Mutating a nanobody against a DUF4268 domain-containing protein

Target, a DUF4268 domain-containing protein from unclassified Chloroflexota: MRADFHGVFRAIPPLMRAELPVDLRTFNWSATSWMAKAWYGNRALHYEIWVRHAAKVVELGLHFEADALTNARLYGAFRSRAADVRRALGDDAQIEQWDKGWTRVWQAFPLREIDDAYATLIQTRFVDYVRVLEPILRDELPKDVDWQLAKAKPLRRAAKVTSSRGSRSG

Starting nanobody (both chains numbered sequentially): QVQLVESGGGLVQPGGRLRLSCAASGFTYPIKFMQWYRQSPGTERELVAAISSPRGETDYGDSVKGRFTISRDNAKTTVYLEMNSLKPEDTATYYCSADTSAGDYWGRGTQVTVSS

Here is the predicted structure of the unmutated complex.
């Protein structure tokens, strides 16, 4: 049976916990059939995988989708560190302004049938982005940006298996 | 208060047509995507269609491409799904979803049943 992107995304949180430094192992996670997100102190400043079927690409990156001033300051900060980013992530990682004041550090992969090698490529690349970019993000974070890290929950009730899908209704 | 309210579901014959609506209100953060998902009992939710804001780019699931069309009104407060050439396998609960920087929001869903 061939893997789908549900399986690709589901394997990322365990990989992050196994491969990242201890201080990056507590994170927020949300995934759908075509998009996965991880974030630490601010959901607007998040790591994303976006499967774009029409464009036939998979996009992966750190997104700055906060207010325009925050996005611009982080864009400028990451651009000033472009040599370090390129050294750590290679030339495929690009720092850009994209839509309506949003900015990002990202790359694209051709959309392919999923085999083990392709799944591993996407998964390990996502972890690499977090490992390299999260320390830079925290170093460059403006003091006026809301930043509230998630804490590990104490076990006070029976452990509960959580769904991989985020869901809310207002 | 954020709300997403779907409407327009119902019972329809194979080959028929329906138009779903999703009225969005109370959002204080920009919406990155408005989306339609569907789910049959015992299955995972699957993407049906998405429309990006502000560029209006659209994307569709393979099983509905060419038959379904997603659109928004001029005020960008209502998203539609026009469903043509409906098949029994389109039977599902259809959910409206909004992807924002503050979180993902979901409506309660509207039932579409395609049967002879």

All structures and binding effects described here were computed, and none was measured in a laboratory.

1. A50G and D104T were expected to reduce affinity. In the parent, here the starting nanobody, Ala50 rested against target Trp34, while Asp104 hydrogen-bonded to target Ser30 and formed a salt bridge with Arg43. Glycine lacks alanine's methyl group and threonine has no charge, so either could have mattered, but the mutant could not be placed reliably.

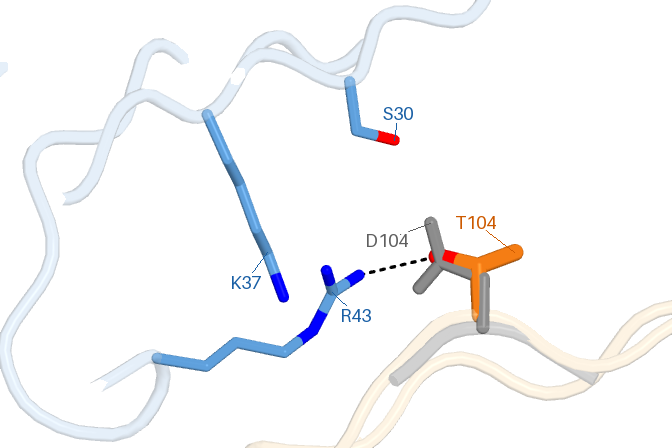
D104T near target Ser30, Lys37 and Arg43, with the old side chain gray, the new one orange and target residues blue. In every panel, a dashed line is a polar contact in that particular model; only those that persist from model to model count as bonds in the text.

2. With S53T and R55K, predicted affinity stayed about the same, and the parent was kept. Neither CDR2 position held a lasting contact before or after, which may explain the tolerance. The pose shifted, bringing binder Pro30 against target Trp102.

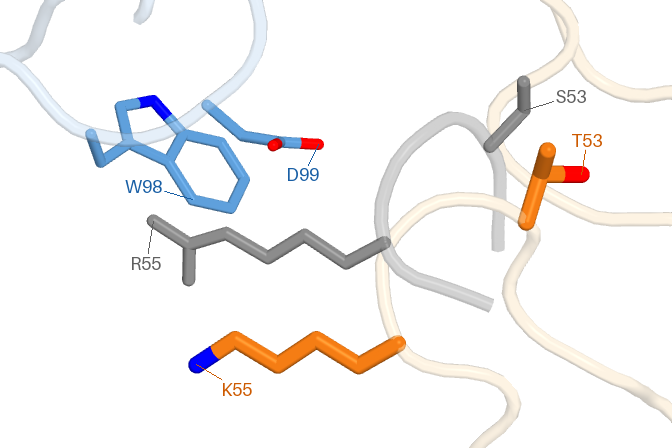
R55K and S53T with target Trp98 and Asp99.

3. D99E, G103S and D104N made the modelled interaction much weaker, leaving no dependable pose. The parent's CDR3 had paired Asp99 with target Lys37 and Asp104 with target Arg43, which Gly103 only grazed. Lengthening one acid and neutralizing the other plausibly spoiled the match to this basic patch.

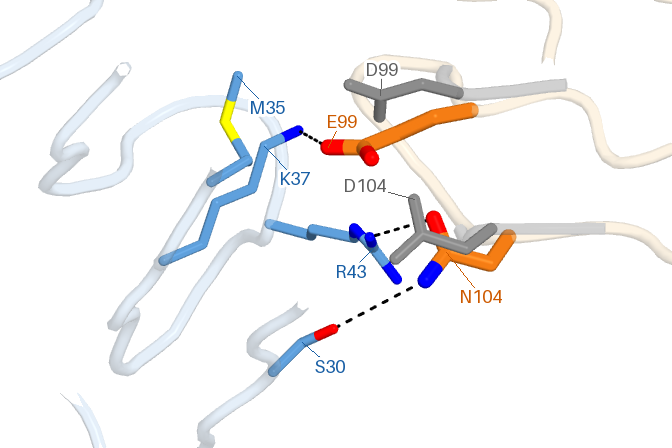
D104N and D99E beside target Ser30, Lys37 and Arg43.

4. For P54W, T100D and Y105Q, the predicted effect was negative. Binder Pro54 had lain against target Asp99 and Lys100, Thr100 had brushed target Lys37 and Arg43, and Tyr105 had no regular partner. Tryptophan may have been too bulky, though the uncertain pose left the cause open.

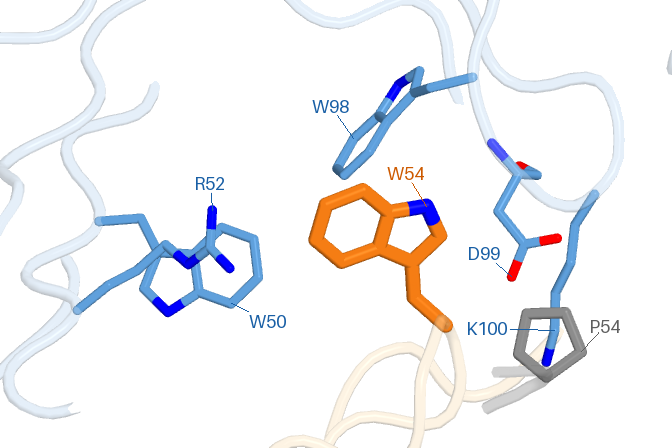
P54W among target Trp98, Asp99 and Lys100.

5. D99N and S101P left the nanobody less likely to bind, by the model, and without a clear placement. Asparagine could not reproduce binder Asp99's salt bridge to target Lys37. Proline may also have distorted CDR3 where Ser101 had met target Ala44.

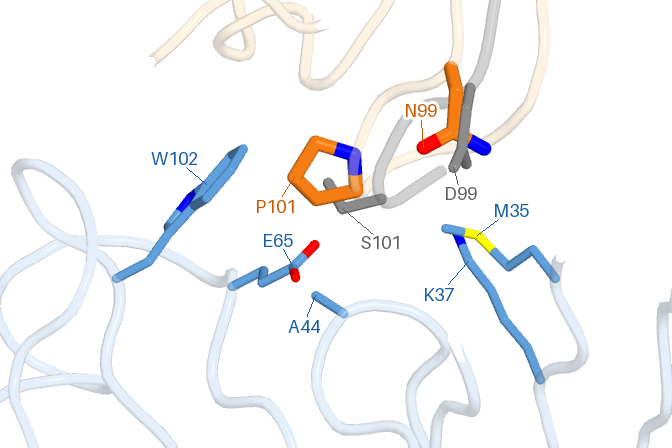
S101P and D99N near target Lys37, Ala44 and Glu65.

6. Q35I and E57M brought a large predicted gain, and this design became the parent. Binder Gln35 had both touched and hydrogen-bonded to target Trp34; isoleucine kept only the packing. Met57 leaned on target Trp50 in place of glutamate's salt bridge to Arg52, and binder Thr100 gained a backbone hydrogen bond to target Arg43. Nonpolar side chains probably suited these tryptophans, although neither mutation was tested alone.

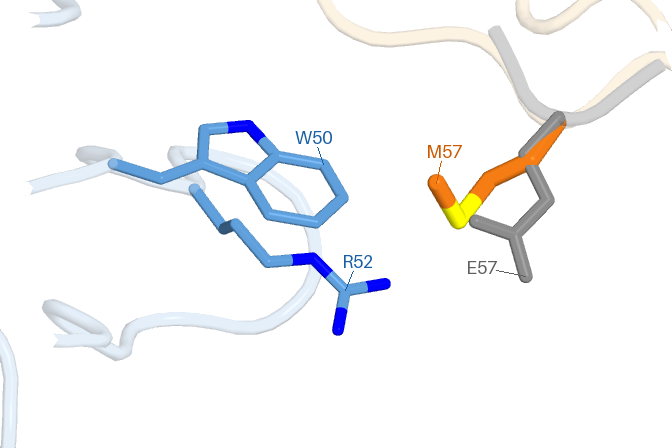
E57M beside target Trp50 and Arg52.

7. K32F, D99M and D104Y were expected to reduce affinity sharply, and no trustworthy pose emerged. Binder Lys32 had bridged to target Glu48 and Glu65 while lying along Trp98 and Trp102. Binder Asp99 had paired with target Lys37, and Asp104 with Lys37 and Arg43. Uncharged replacements could supply none of those salt bridges, a likely reason for the loss.

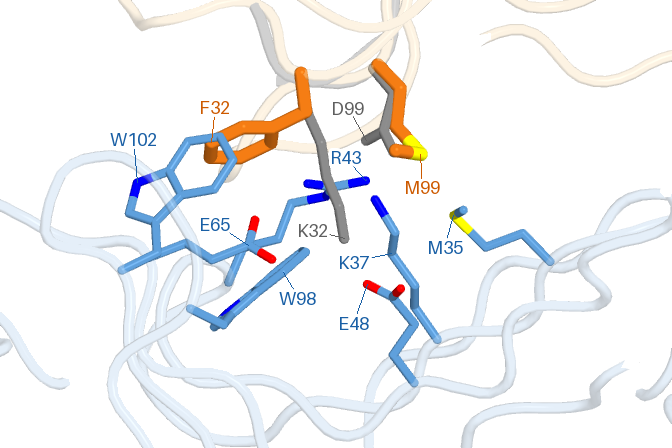
K32F and D99M, laid onto the parent's pose, with target Lys37, Glu48 and Glu65.

8. The modelled interaction became far weaker with T58S and S101Y. Binder Ser101 had fitted against target Ala44 and Glu65, whereas tyrosine only skimmed Arg43, suggesting that the ring did not fit. Position 58 lost a faint contact with target Ala54. In the shifted pose, binder Lys32 left target Trp98, though binder Asp99 reached target Arg43.

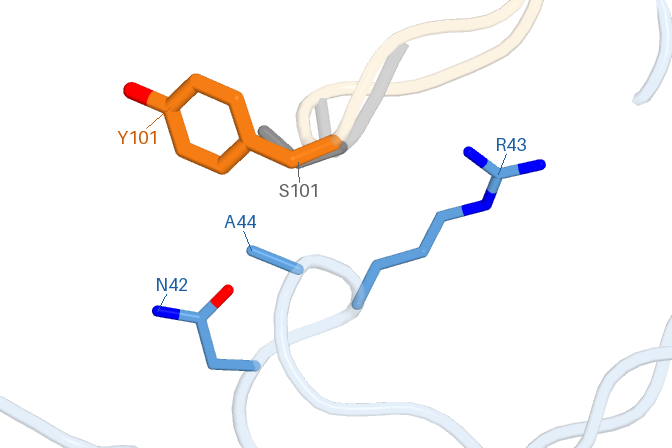
S101Y near target Arg43 and Ala44, with the parent laid onto the mutant's pose.

9. F33Y and A102T produced a large predicted loss. Binder Phe33 had nestled against target Trp34, Met35 and Trp50; tyrosine kept Met35 and Trp50 but lost Trp34. Its hydroxyl may have been unwelcome on this nonpolar surface. Position 102 remained at the fringe of target Arg43, and binder Asp59 stopped packing against target Ala54.

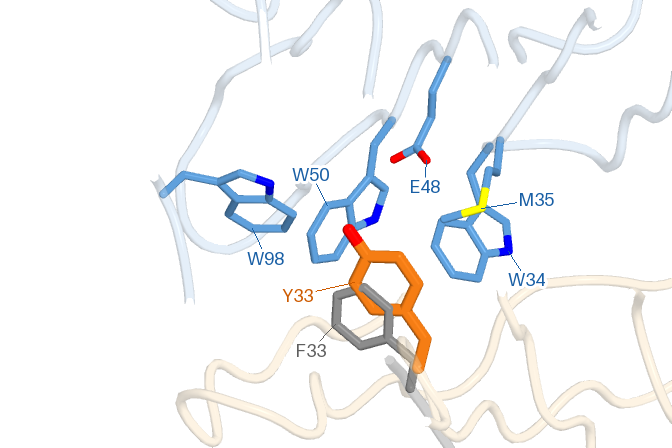
F33Y among target Trp34, Met35 and Trp50.

10. After F33Y, P54M and D104Y, binding was much less likely, by the model. The mutant had no settled pose to compare with the parent's, where Pro54 touched target Lys100 and Asp104 engaged target Ser30, Lys37 and Arg43. The added hydroxyl at 33 and the missing charge at 104 were both plausible causes.

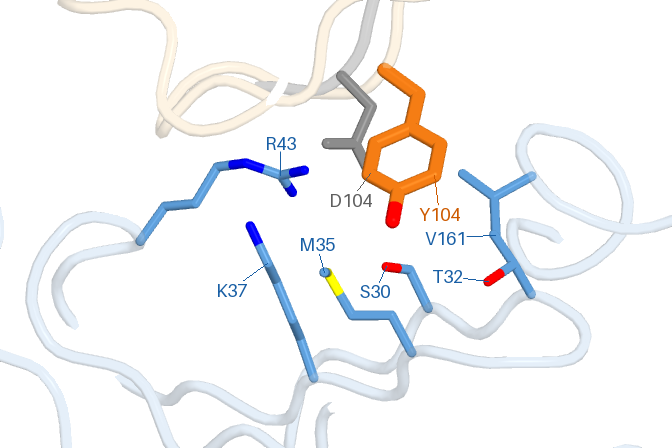
D104Y near target Ser30, Lys37 and Arg43.

11. The predicted effect of F33L and M57I was negative. Leucine retained phenylalanine's neighbors, target Trp34, Met35 and Trp50, but Ile57 lost methionine's contact with Trp50 and scarcely reached Arg52. Binder Lys32 came close to the like-charged target Lys37, Tyr37 lost its hydrogen bond to target Thr32, and Glu44 its salt bridge to target Arg10. These changes apparently outweighed new bonds from binder Arg55 and Asp99.

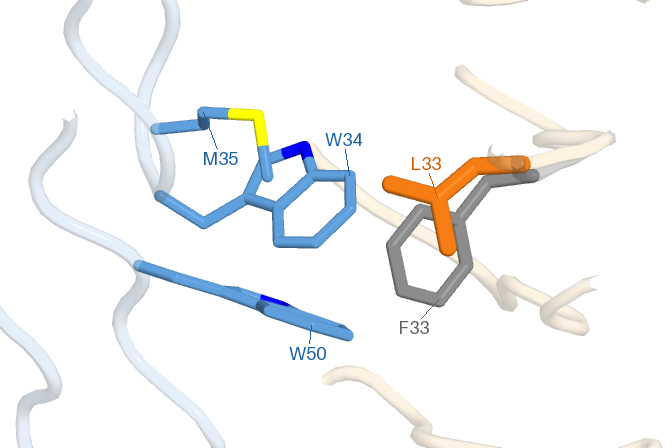
F33L with target Trp34, Met35 and Trp50.

12. I35F, D59H and D99E weakened the modelled interaction greatly, and its geometry became uncertain. Binder Ile35 had sat against target Trp34, Asp59 had hydrogen-bonded to the backbone of target His53 and Ala54, and Asp99 had paired with target Lys37. Each replacement was larger, so crowding was one possible explanation.

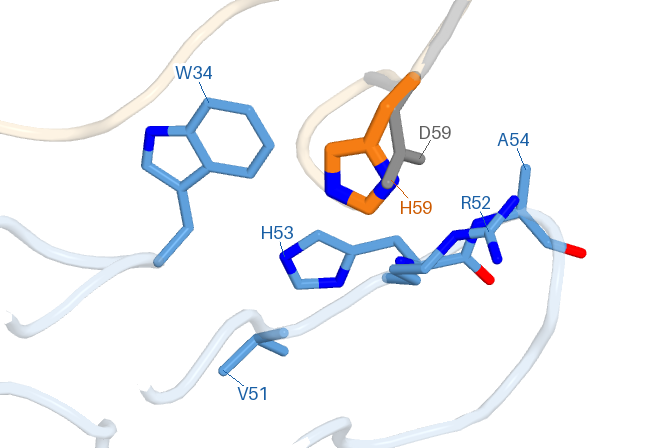
D59H, laid onto the parent's pose, near target Arg52, His53 and Ala54.

13. F33Y with G103P was expected to cut affinity substantially and gave no reliable complex. Tyrosine again put a hydroxyl on the ring that had faced target Trp34, Met35 and Trp50. Binder Gly103 had hardly met target Arg43, but proline could have restricted the shape of CDR3.

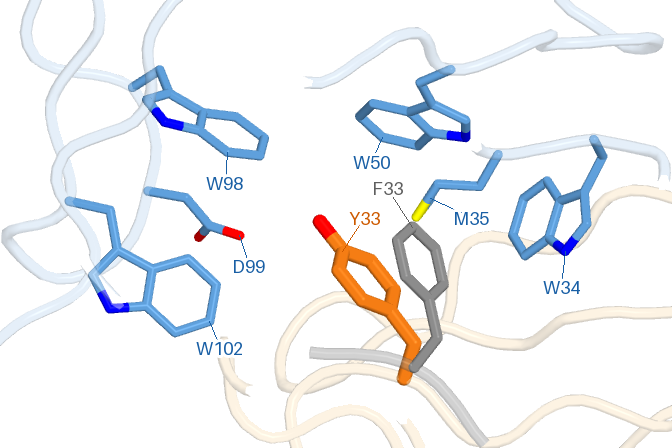
F33Y, laid onto the parent's pose, among target Trp34, Met35 and Trp50.

14. P54R and G103A were expected to enhance affinity, and both were carried into the new parent. Proline had simply rested against target Lys100, while Arg54 added hydrogen bonds, including to that residue's backbone. Ala103 stayed marginal to target Arg43, which gained a salt bridge from binder Asp99. The new bonds offered a plausible explanation, without separating the two mutations.

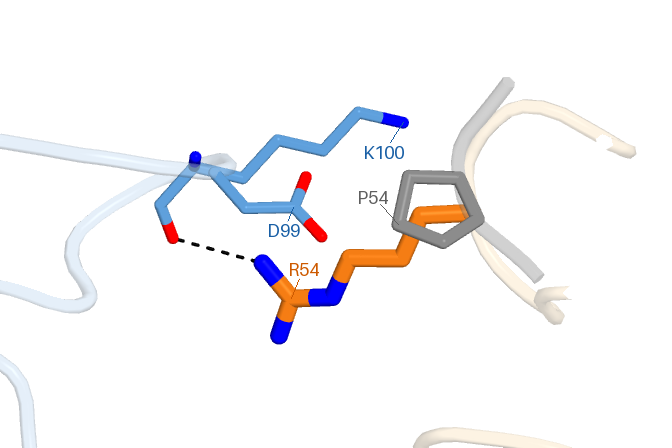
P54R beside target Asp99 and Lys100.

15. Y29S, S53I and M57E strengthened the modelled interaction, making this design the parent. Binder positions 29 and 53 had no persistent contacts before or after, while Glu57 traded packing on target Trp50 for the original salt bridge to Arg52. Binder Asp59 gained a hydrogen bond to target Trp34, and Ser101 gained backbone-mediated ones to target Arg43 and Glu65. Binder Lys32 left target Trp98, and Tyr37 left target Trp34. The reversal at 57 suggested that methionine had not been essential to the gain in design 6.

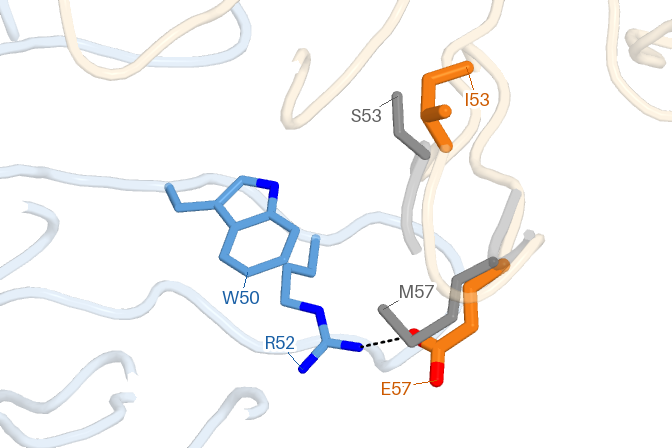
M57E and S53I with target Trp50 and Arg52.

16. R54D and S101G led to a steep predicted loss. In this parent, Arg54 formed a salt bridge and a backbone-directed hydrogen bond with target Asp99; aspartate paired with target Lys100 instead. Gly101 kept the backbone bond to target Arg43 but lost serine's contacts with Glu65. Binder Asp59, Thr100 and Asp104 also lost hydrogen bonds, which the new salt bridge and Lys32's return to target Trp98 apparently could not offset.

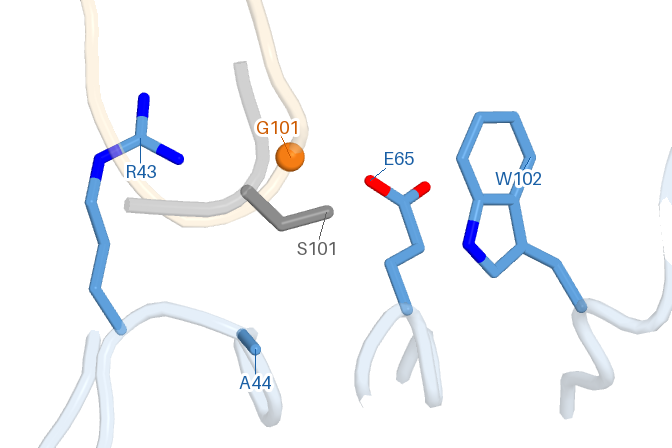
S101G near target Arg43, Ala44 and Glu65.

17. K32E, F33L and D104I made the nanobody far less likely to bind, by the model, so the parent stood. The pose was different: binder Glu32 paired with target Lys37 and Arg43, whereas lysine had paired with Glu48 and Glu65. Ile104 touched target Ser33 in place of aspartate's polar partners, and Leu33 kept its nonpolar neighbors. The charge reversal may have drawn CDR1 toward the basic patch that Asp104 had vacated.

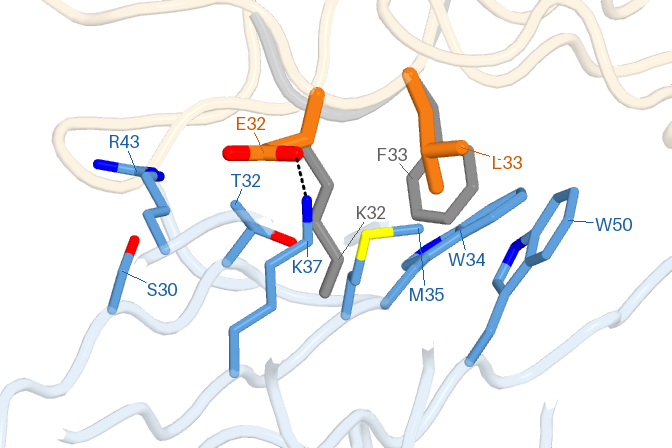
K32E and F33L near target Trp34, Lys37 and Arg43, with the parent laid onto the mutant's pose.

Design 15 was the best overall, with a confidently modelled interface and a large predicted gain over the start. It carried Y29S, Q35I, S53I, P54R and G103A, with position 57 back at glutamate.

Final nanobody: QVQLVESGGGLVQPGGRLRLSCAASGFTSPIKFMIWYRQSPGTERELVAAISIRRGETDYGDSVKGRFTISRDNAKTTVYLEMNSLKPEDTATYYCSADTSAADYWGRGTQVTVSS

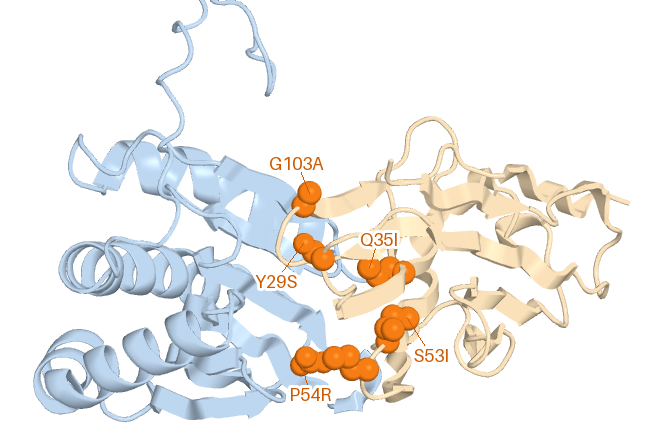
The final complex, with the target pale blue, the binder pale orange and side chains that differ from the start as orange spheres.

Because mutations always came in groups, preferences at single positions were inferences. The predictions favored nonpolar binder residues around target Trp34: Phe33, which also covered target Met35 and Trp50, together with Ile35, Leu47 and Ala50. They also favored matched charges, with binder Lys32 facing target Glu48 and Glu65, binder Asp99 and Asp104 facing target Lys37 and Arg43, and binder Arg54 facing target Asp99.

Binder Asp59 suited the backbone of target His53 and Ala54, and the small, polar Ser101 suited target Glu65. Position 57 accommodated either glutamate toward target Arg52 or methionine toward target Trp50. In the framework, Tyr37 and Trp106 met target Thr32, while Glu44 and Asp62 paired with target Arg10 and Arg2, respectively.

The predictions argued against tyrosine or leucine at binder position 33, and against removing or reversing the charges at 32, 99 and 104. Every design that replaced Ser101, put proline into CDR3 or merely lengthened Asp99 to glutamate also showed a predicted loss.